# Refining an antibody Fv against a CopC domain-containing protein

The target is a CopC domain-containing protein from Hyphomicrobiales: MKIKTILLGGLTVLFSTFASLAHSPMKSTSPENEAMLDAEPEMLHLNFAKPARVLKVVMTHSTADASHETRVEIPTKDAVEEMHLTPEFMGEGTYKVEWRALGEDGHVIKGDFTFDVAG

The starting antibody, with VH and VL each numbered sequentially: VH: EVQLVQSGAEVKKPGESLKISCKGSGYTFTDDLIGWVRQMPGKGLEWMGIIYPRTSIARYSPSFQGQVTISADKSITTAYLQWSSLKASDTAMYYCARVIVTDSGLIYDLWGQGTLVTVSS VL: DIVMTQTPLSSPVTLGQPASISCRSSQSLTEKGFAPALSWLQQRPGQPPRLLIYEASNRASGVPDRFSGSGAGTDFTLKISRVEAEDVGVYYCMQTHEDPHTFGGGTKVEIK

A model of the two together, with the target as the first chain:
């Protein structure tokens, strides 16, 4: 999220909008991108703008000392608007989820999101 | 057993229309895509476009957008490449290819035998 | 558009000797966790293209192990460890990383 701040007497904050929504293949995720969580989520939720065939999801867990990649199991080869994934989460740290899917027009579409889990 | 069989060679005059075909067999036609590639005499390969037969949505190279139509009839497992008005510069070999989808992308794994199109006055 | 540049344009090779073909893309084809969308095709005289290598380094079914692919980022290589008479033809690299899908200009392998 891109934020522009304008200060009027030190009390006012303005936020800018991001322009990519009209062309985004991903409508939303859970956890939200850059979310700060108190505990591991129960699942990952991918919510596509249009039906997509999920091809691969890679979750990278990082701490100050280590990094570990997991190839997340994909439960169906069908095109779906929503997908729930239940990878094994690895406790506190930073998670990056990278995904690819086949869109209705035969494009390979891709994206990523991050979230943090506090211990 | 998995095959792409293209329609036979064509000899045409400028201004004539043409529709050539690519019939897939031995696999689930709607699971994969079909790409079209041009090879002008003595030249390299040029991507013309691709179609997803499941949805009938085609995409084109900018060089061929508006010049050809790519379509498919999934009931007979056949993709088509079509011109409304041929030019002498359309003289070339035309290939179709099956495009499979992996977790990392698209792969042109199986090629048809080609259709030679000759356009001359 | 991603421009694919192949070298050499022609590779005359003594029978039984190695051949090496380079392909350079104008932008990276590598993304962490995903194989590069880079293929190598062989076209023998008078024949359609044939897939040899996919995802930079995987041999397609039925392709002899004398063919190998390697590379990442913008630099990719096809090697033939011992060229045989049946290997005569033109070899193309192809990227499917983004539209339009593009080919290298081709490398002619011939026996000298």
């Amino acid at each position: 999220m891109k934020i522009k701040t304008i200060l009027l007497g030190g009390l006012t904050v303005l936020f800018s909008t991001f322009a990519s929504l009209a062309h985004s293949p991903m409508k939303s995720t859970s956890p939200e991108n850059e979310a700060m969580l108190d505990a591991e989520p129960e699942m990952l939720h991918l919510n596509f703008a249009k039906p997509a065939r999920v091809l691969k999801v890679v979750m990278t867990h990082s701490t100050a000392d280590a990094s570990h990649e997991t190839r997340v199991e994909i439960p169906t080869k069908d095109a779906v608007e929503e997908m729930h994934l239940t990878p094994e989460f690895m406790g506190e740290g930073t998670y990056k989820v990278e995904w690819r899917a086949l869109g209705e027009d035969g494009h390979v579409i891709k994206g990523d999101f991050t979230f943090d889990v506090a211990g | 057993e998995v095959q792409l069989v293209q329609s036979g060679a064509e000899v045409k005059k400028p201004g004539e229309s043409l529709k050539i075909s690519c019939k897939g067999s031995g696999y689930t036609f709607t699971d994969d895509l079909i790409g079209w590639v041009r090879q002008m005499p003595g030249k390299g390969l040029e991507w013309m476009g691709i179609i997803y037969p499941r949805t009938s949505i085609a995409r084109y190279s900018p060089s061929f957008q508006g010049q050809v139509t790519i379509s498919a009839d999934k009931s007979i497992t056949t993709a088509y490449l079509q011109w409304s008005s041929l030019k002498a510069s359309d003289t070339a070999m035309y290939y179709c290819a099956r495009v499979i989808v992996t977790d990392s992308g698209l792969i042109y794994d199986l090629w048809g035998q080609g259709t030679l199109v000759t356009v001359s006055s | 558009d991603i421009v694919m540049t192949q070298t050499p344009l022609s590779s005359p090779v003594t029978l039984g000797q190695p051949a090496s073909i380079s392909c350079r893309s104008s932008q990276s084809l590598t993304e962490k966790g995903f194989a590069p969308a880079l293929s190598w095709l062989q076209q023998r005289p008078g024949q359609p293209p044939r897939l040899l290598i996919y995802e930079a380094s995987n041999r397609a079914s039925g392709v002899p192990d004398r063919f190998s692919g390697s590379g990442a980022g913008t630099d990719f290589t096809l090697k033939i460890s011992r060229v045989e008479a049946e290997d005569v033809g033109v070899y193309y690299c192809m990227q499917t990383h983004e539209d339009p899908h593009t080919f290298g200009g081709g490398t002619k392998v011939e026996i000298k």

Every structure and outcome here comes from computational prediction, with nothing measured in an assay.

## Step 1

With VH R59E/G105R, is the binder predicted to hold the target more firmly?

No, about as firmly as before, so the starting design remains the running best. VH Arg59 hydrogen-bonds to target His107 and the backbone of target Asp105 and Gly106. Glutamate gives up these bonds and brings a like charge near Asp105, while VH Arg105 finds no steady partner. The contacts do not explain why this costs so little.

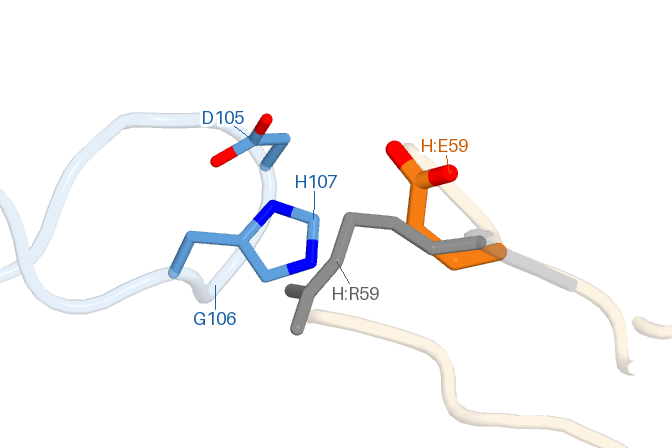
VH R59E beside target Asp105, Gly106 and His107, with the old side chain gray, the new one orange and target residues blue. Here and below, any dashes link polar atoms that lie close in one sampled model; a bond that most other predictions lack is treated as absent in the text.

## Step 2

Does the VH I57R variant bind more tightly than the running best?

No, predicted binding is essentially unchanged, and the substitution is set aside. VH Ile57 rests against target Glu104 and Asp105. Arginine could complement this acidic loop, but it touches only Asp105 and forms no salt bridge.

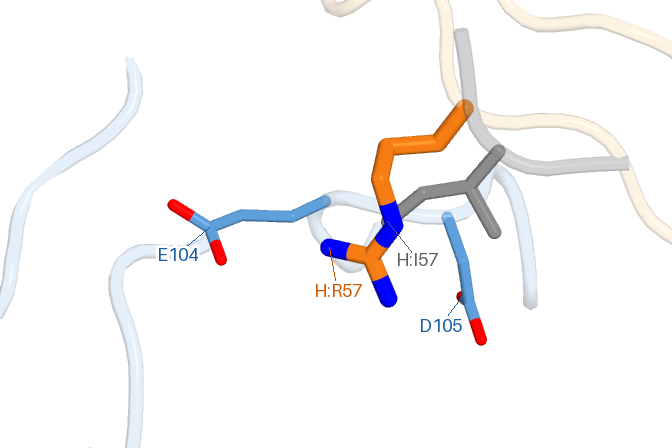
VH I57R with target Glu104 and Asp105.

## Step 3

Is it true that VH I57L/V101I leaves binding unaffected?

No, predicted binding rises, and both substitutions join the running best. Each keeps its neighbors: VH Leu57 meets target Glu104 and Asp105, and VH Ile101 meets target Leu55 and Leu102. Elsewhere, VL Phe34 reaches target Trp99 and VL His97 gains a hydrogen bond to target Lys110. Isoleucine's extra carbon may fill the hydrophobic patch better, though neither substitution is tested alone.

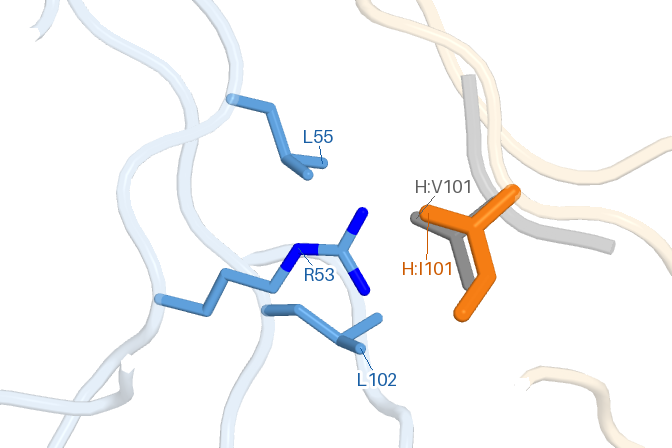
VH V101I with target Arg53, Leu55 and Leu102.

## Step 4

What does VH Y52L/G105D do to complex formation?

Complex formation is predicted to be disfavored, and the pair is dropped. VH Tyr52 lies against target Leu102, Asp105 and Gly106, whereas leucine only grazes that region. VH Asp105 makes no lasting contact. Losing the broad aromatic ring is a plausible cause, but so is replacing a flexible glycine.

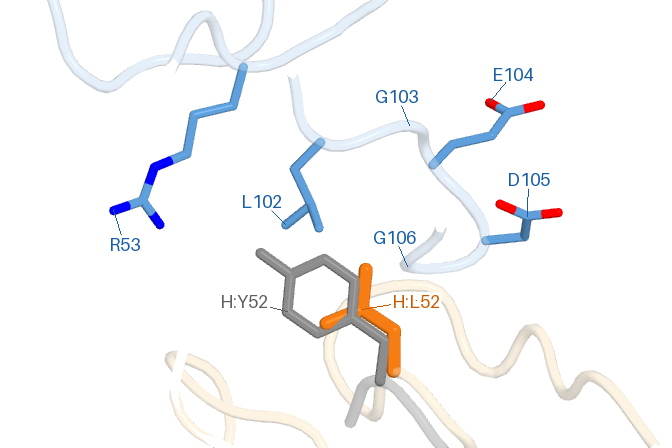
VH Y52L with target Arg53 and the stretch from Leu102 to Gly106.

## Step 5

Would VH L106M give a firmer hold on the target?

No, the predicted hold is far weaker, so leucine stays. VH Leu106 sits against target Val108, while methionine merely brushes it, and VL Phe34 loses touch with target Glu98 and Trp99. Leucine and methionine are both hydrophobic, which suggests that the branched shape matters here.

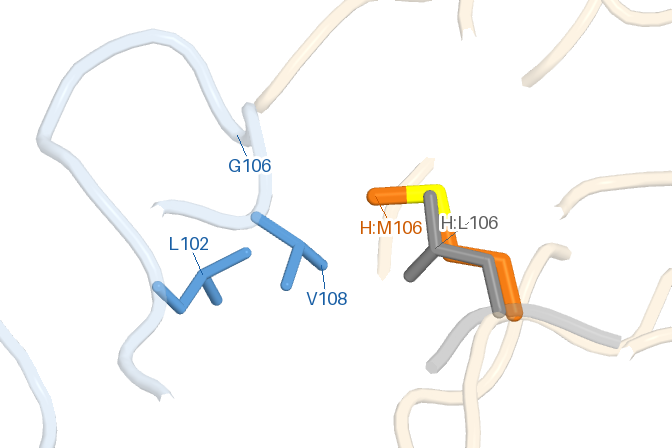
VH L106M with target Leu102, Gly106 and Val108.

## Step 6

Does VH D103N/VL F34Y bind more tightly than the running best?

No; modelled binding is much weaker, and neither substitution is kept. Asparagine stays against target Lys56 but cannot make VH Asp103's salt bridge to target Arg71. VL Phe34 spans target Lys56, Val58, Glu98, Trp99 and Arg100, of which tyrosine retains only Arg100. The missing charge, the added hydroxyl or both could be responsible.

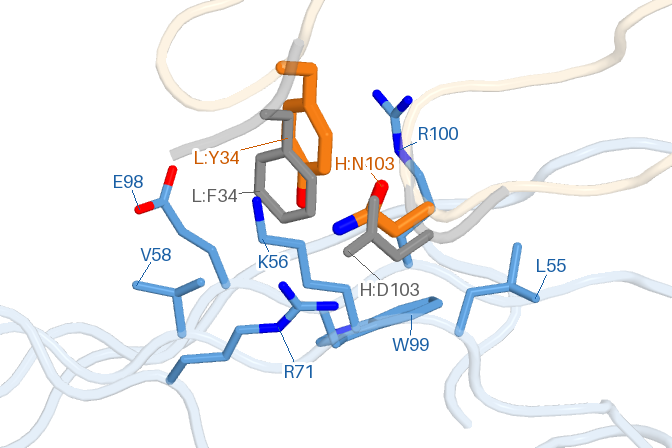
VL F34Y and VH D103N with target residues including Lys56, Arg71 and Arg100.

## Step 7

Is binding unaffected by VH D103Q?

No, it is predicted to drop sharply, so aspartate remains. Glutamine still touches target Lys56, but the salt bridge to target Arg71 becomes a hydrogen bond. Because this substitution comes alone, it suggests that a longer, neutral amide cannot stand in for the short carboxylate between these basic residues.

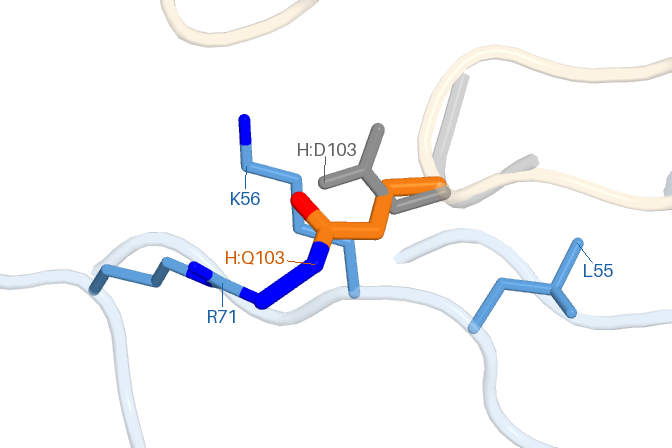
VH D103Q with target Leu55, Lys56 and Arg71.

## Step 8

How does VH T102F/VL F34Q affect complex formation?

It is predicted to be strongly disfavored, and the running best stands. VL Gln34 trades the ring's broad contact for a hydrogen bond to target Lys110. VH Phe102, like the threonine before it, hardly meets the target. The binder shifts position, separating VH Leu106 from target Val108. Loss of the VL ring may drive this, although the added VH bulk could contribute.

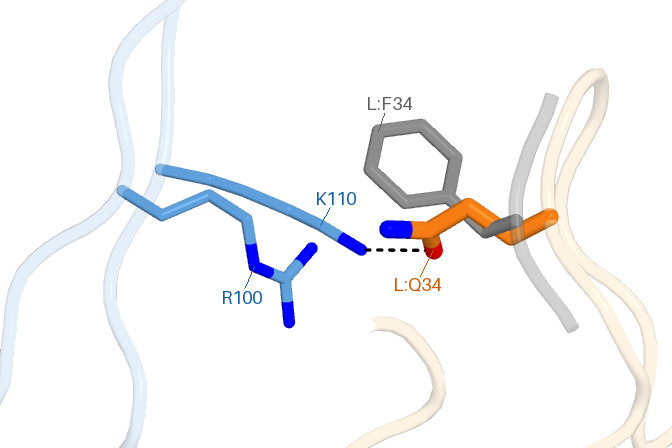
VL F34Q with target Arg100 and Lys110, the old binder laid onto the new pose.

## Step 9

With VH D103Y/VL F34E, would the binder hold on more firmly?

No, it is expected to hold far less firmly, and both substitutions are discarded. VH Tyr103 keeps contact with target Lys56 but forfeits the bridge to Arg71. VL Glu34 forms a salt bridge with target Arg100, while VL Glu31 loses its own to that residue. The new ion pair thus seems only to replace an old one, at the price of the ring's contacts.

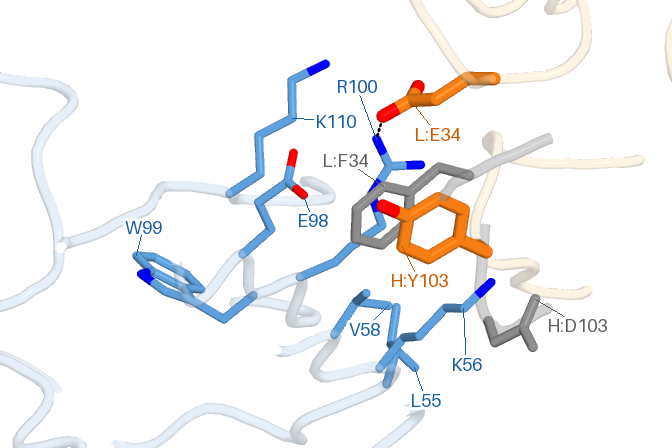
VH D103Y and VL F34E with target residues including Lys56, Glu98 and Arg100.

## Step 10

Is the VH S104D variant a tighter binder than the running best?

Yes, it is predicted to bind more tightly and becomes the running best. Aspartate preserves serine's backbone hydrogen bond with target Arg100 and adds a salt bridge to target Lys56. Next door, VH Asp103 settles against target Arg71. A short acidic side chain appears to suit this basic patch, adding attraction without disturbing the backbone bond.

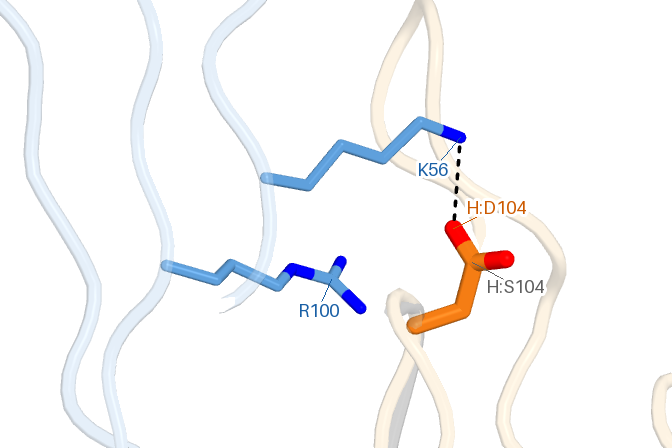
VH S104D with target Lys56 and Arg100.

## Step 11

Is it true that VH Y52S/D103I makes no difference to binding?

No, computed binding falls steeply, and the pair is rejected. Serine only skims the target loop that VH Tyr52 covers, and VH Ile103 loses both the salt bridge to target Arg71 and close contact with Lys56. Either loss could matter, and their shares cannot be separated.

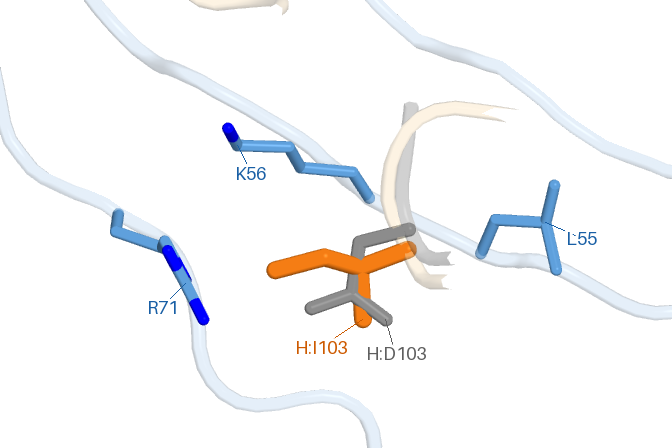
VH D103I with target Leu55, Lys56 and Arg71.

## Step 12

What happens to complex formation with VL A37Q/H97D?

It is predicted to be favored, and both substitutions carry forward. VL Asp97 keeps the backbone hydrogen bond with target Lys110 and turns histidine's side-chain hydrogen bond into a salt bridge. VL Gln37 lightly brushes target Arg100, where alanine has no stable contact. The new ion pair may outweigh a like-charge approach between VL Glu31 and target Glu98, but its effect is not isolated.

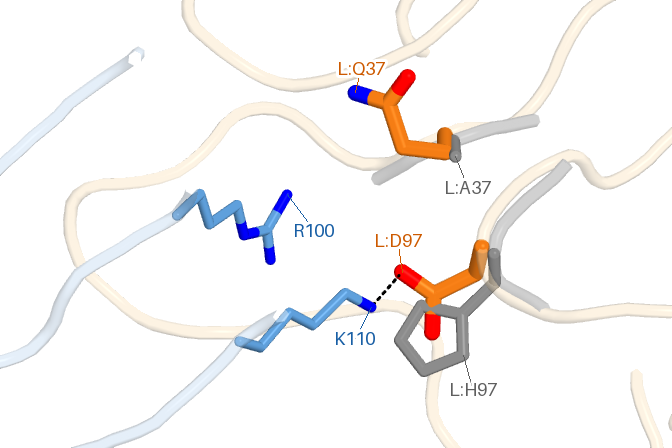
VL H97D and A37Q with target Arg100 and Lys110.

## Step 13

Would VL F34D/D97S make the binder grip more firmly?

No, the modelled grip is much looser, so the running best is unchanged. VL Asp34 forms salt bridges with target Lys56 and Arg100 but abandons Val58 and Glu98. VL Ser97 lets go of target Lys110, which pairs with VL Glu31 instead. The new salt bridges apparently cannot repay the combined losses.

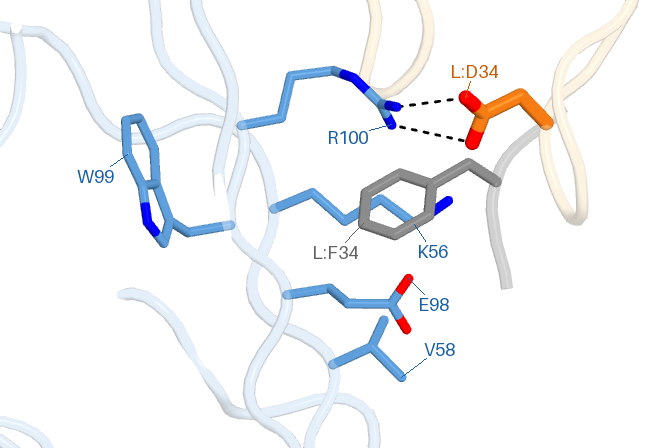
VL F34D with target Lys56, Val58, Glu98, Trp99 and Arg100.

## Step 14

Does VH D104W bind more tightly than the running best?

No; predicted binding is far weaker, and aspartate is retained. Tryptophan keeps the backbone bond with target Arg100 and leans on target Lys56, but offers it no countercharge. VL Gly33 and Phe34 also lose their contacts with that lysine, suggesting that the bulky ring disrupts its neighbors.

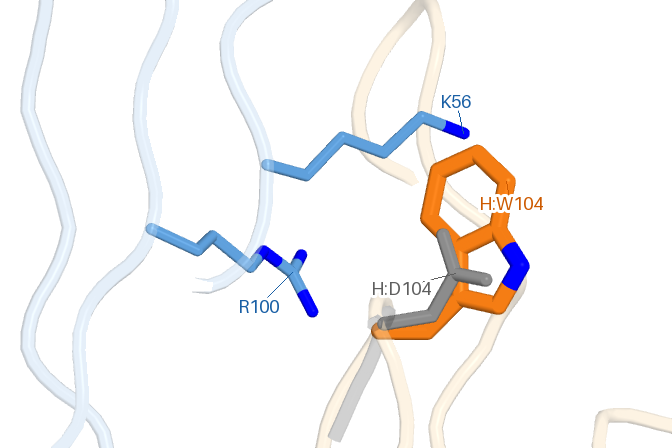
VH D104W with target Lys56 and Arg100.

## Step 15

Does VL F34S leave binding as it is?

No, binding is predicted to drop greatly, so phenylalanine stays. Serine hydrogen-bonds to target Arg100 but no longer covers Lys56, Val58 and Glu98. This lone substitution shows that the position matters in itself, probably because a flat, nonpolar ring can lie across valine and the hydrocarbon stems of charged side chains.

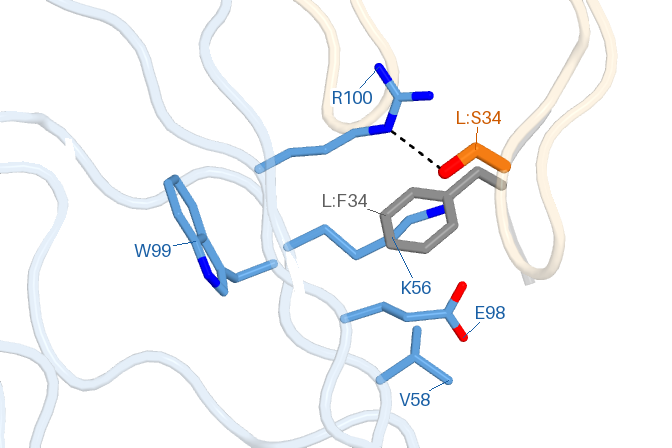
VL F34S with target Lys56, Val58, Glu98, Trp99 and Arg100.

## Step 16

How does complex formation respond to VH D104E/G105Q?

It is predicted to be heavily disfavored, and the pair is left behind. VH Glu104 maintains the salt bridge to target Lys56 and the backbone bond with Arg100, while VH Gln105, like glycine, scarcely reaches target Val108. VL Asp97 loses its backbone bond with target Lys110, but the contacts hardly explain so large a fall. The longer acid or the loss of glycine may strain the loop.

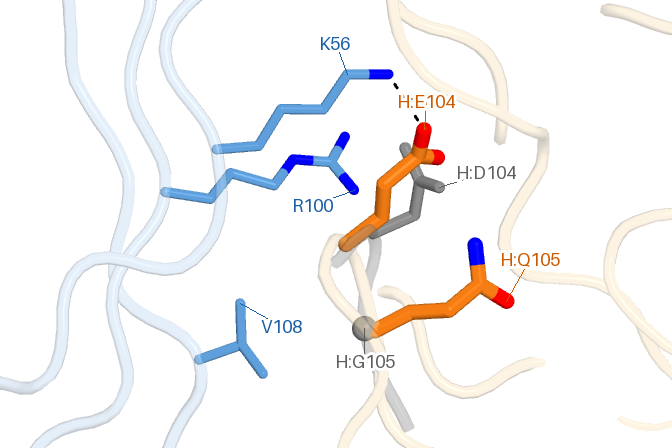
VH D104E and G105Q with target Lys56, Arg100 and Val108.

## Step 17

With VL D99T, is the target held more firmly?

No, the predicted hold is about the same, and the substitution is not adopted. Both side chains make only glancing contact with target His107. VH Arg59 exchanges its bonds to the target backbone for a salt bridge to target Asp105 and a hydrogen bond to His107, perhaps an even trade.

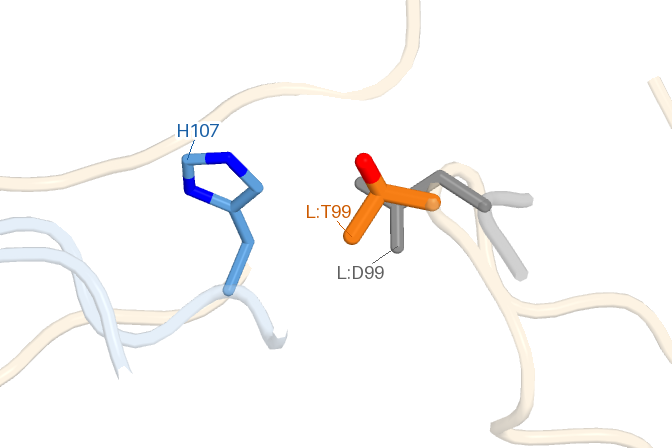
VL D99T with target His107.

## What this target wants from a binder

The overall best carries VH I57L/V101I/S104D and VL A37Q/H97D, and its confidently modelled interface is predicted to be far better than the starting one: VH: EVQLVQSGAEVKKPGESLKISCKGSGYTFTDDLIGWVRQMPGKGLEWMGIIYPRTSLARYSPSFQGQVTISADKSITTAYLQWSSLKASDTAMYYCARVIITDDGLIYDLWGQGTLVTVSS VL: DIVMTQTPLSSPVTLGQPASISCRSSQSLTEKGFAPQLSWLQQRPGQPPRLLIYEASNRASGVPDRFSGSGAGTDFTLKISRVEAEDVGVYYCMQTDEDPHTFGGGTKVEIK

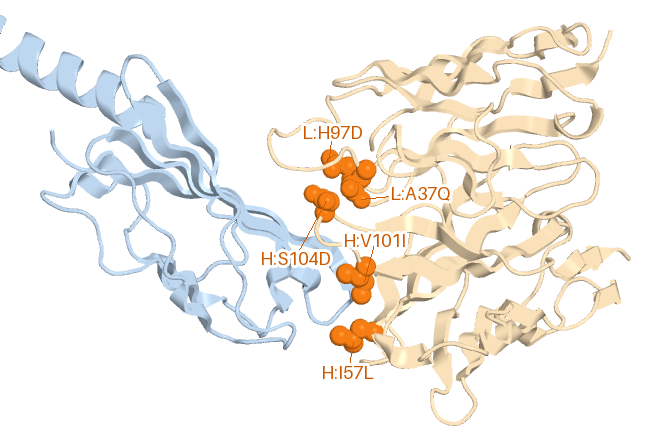
The final complex, with the target pale blue, the binder pale orange and side chains that differ from the start as orange spheres.

The predictions favor short acidic side chains facing the basic residues on the target's strands: VH Asp103 for target Arg71, VH Asp104 for target Lys56 and, less certainly, VL Asp97 for target Lys110. They also favor well-fitted nonpolar groups: VL Phe34 across target Lys56, Val58, Glu98 and Arg100, branched VH Leu106 against target Val108, and VH Ile101 against target Leu55 and Leu102. Aromatic VH Tyr52 seems worth keeping, although it is only ever replaced alongside another residue.

The predictions argue against neutralizing VH Asp103, enlarging VH Asp104, swapping VH Leu106 for methionine, or replacing VL Phe34 with a more polar residue, even one that gains a salt bridge. VH positions 57 and 59 and VL position 99 appear more tolerant. Complementary charge looks most useful where it adds to an existing fit and leaves the nonpolar contacts in place.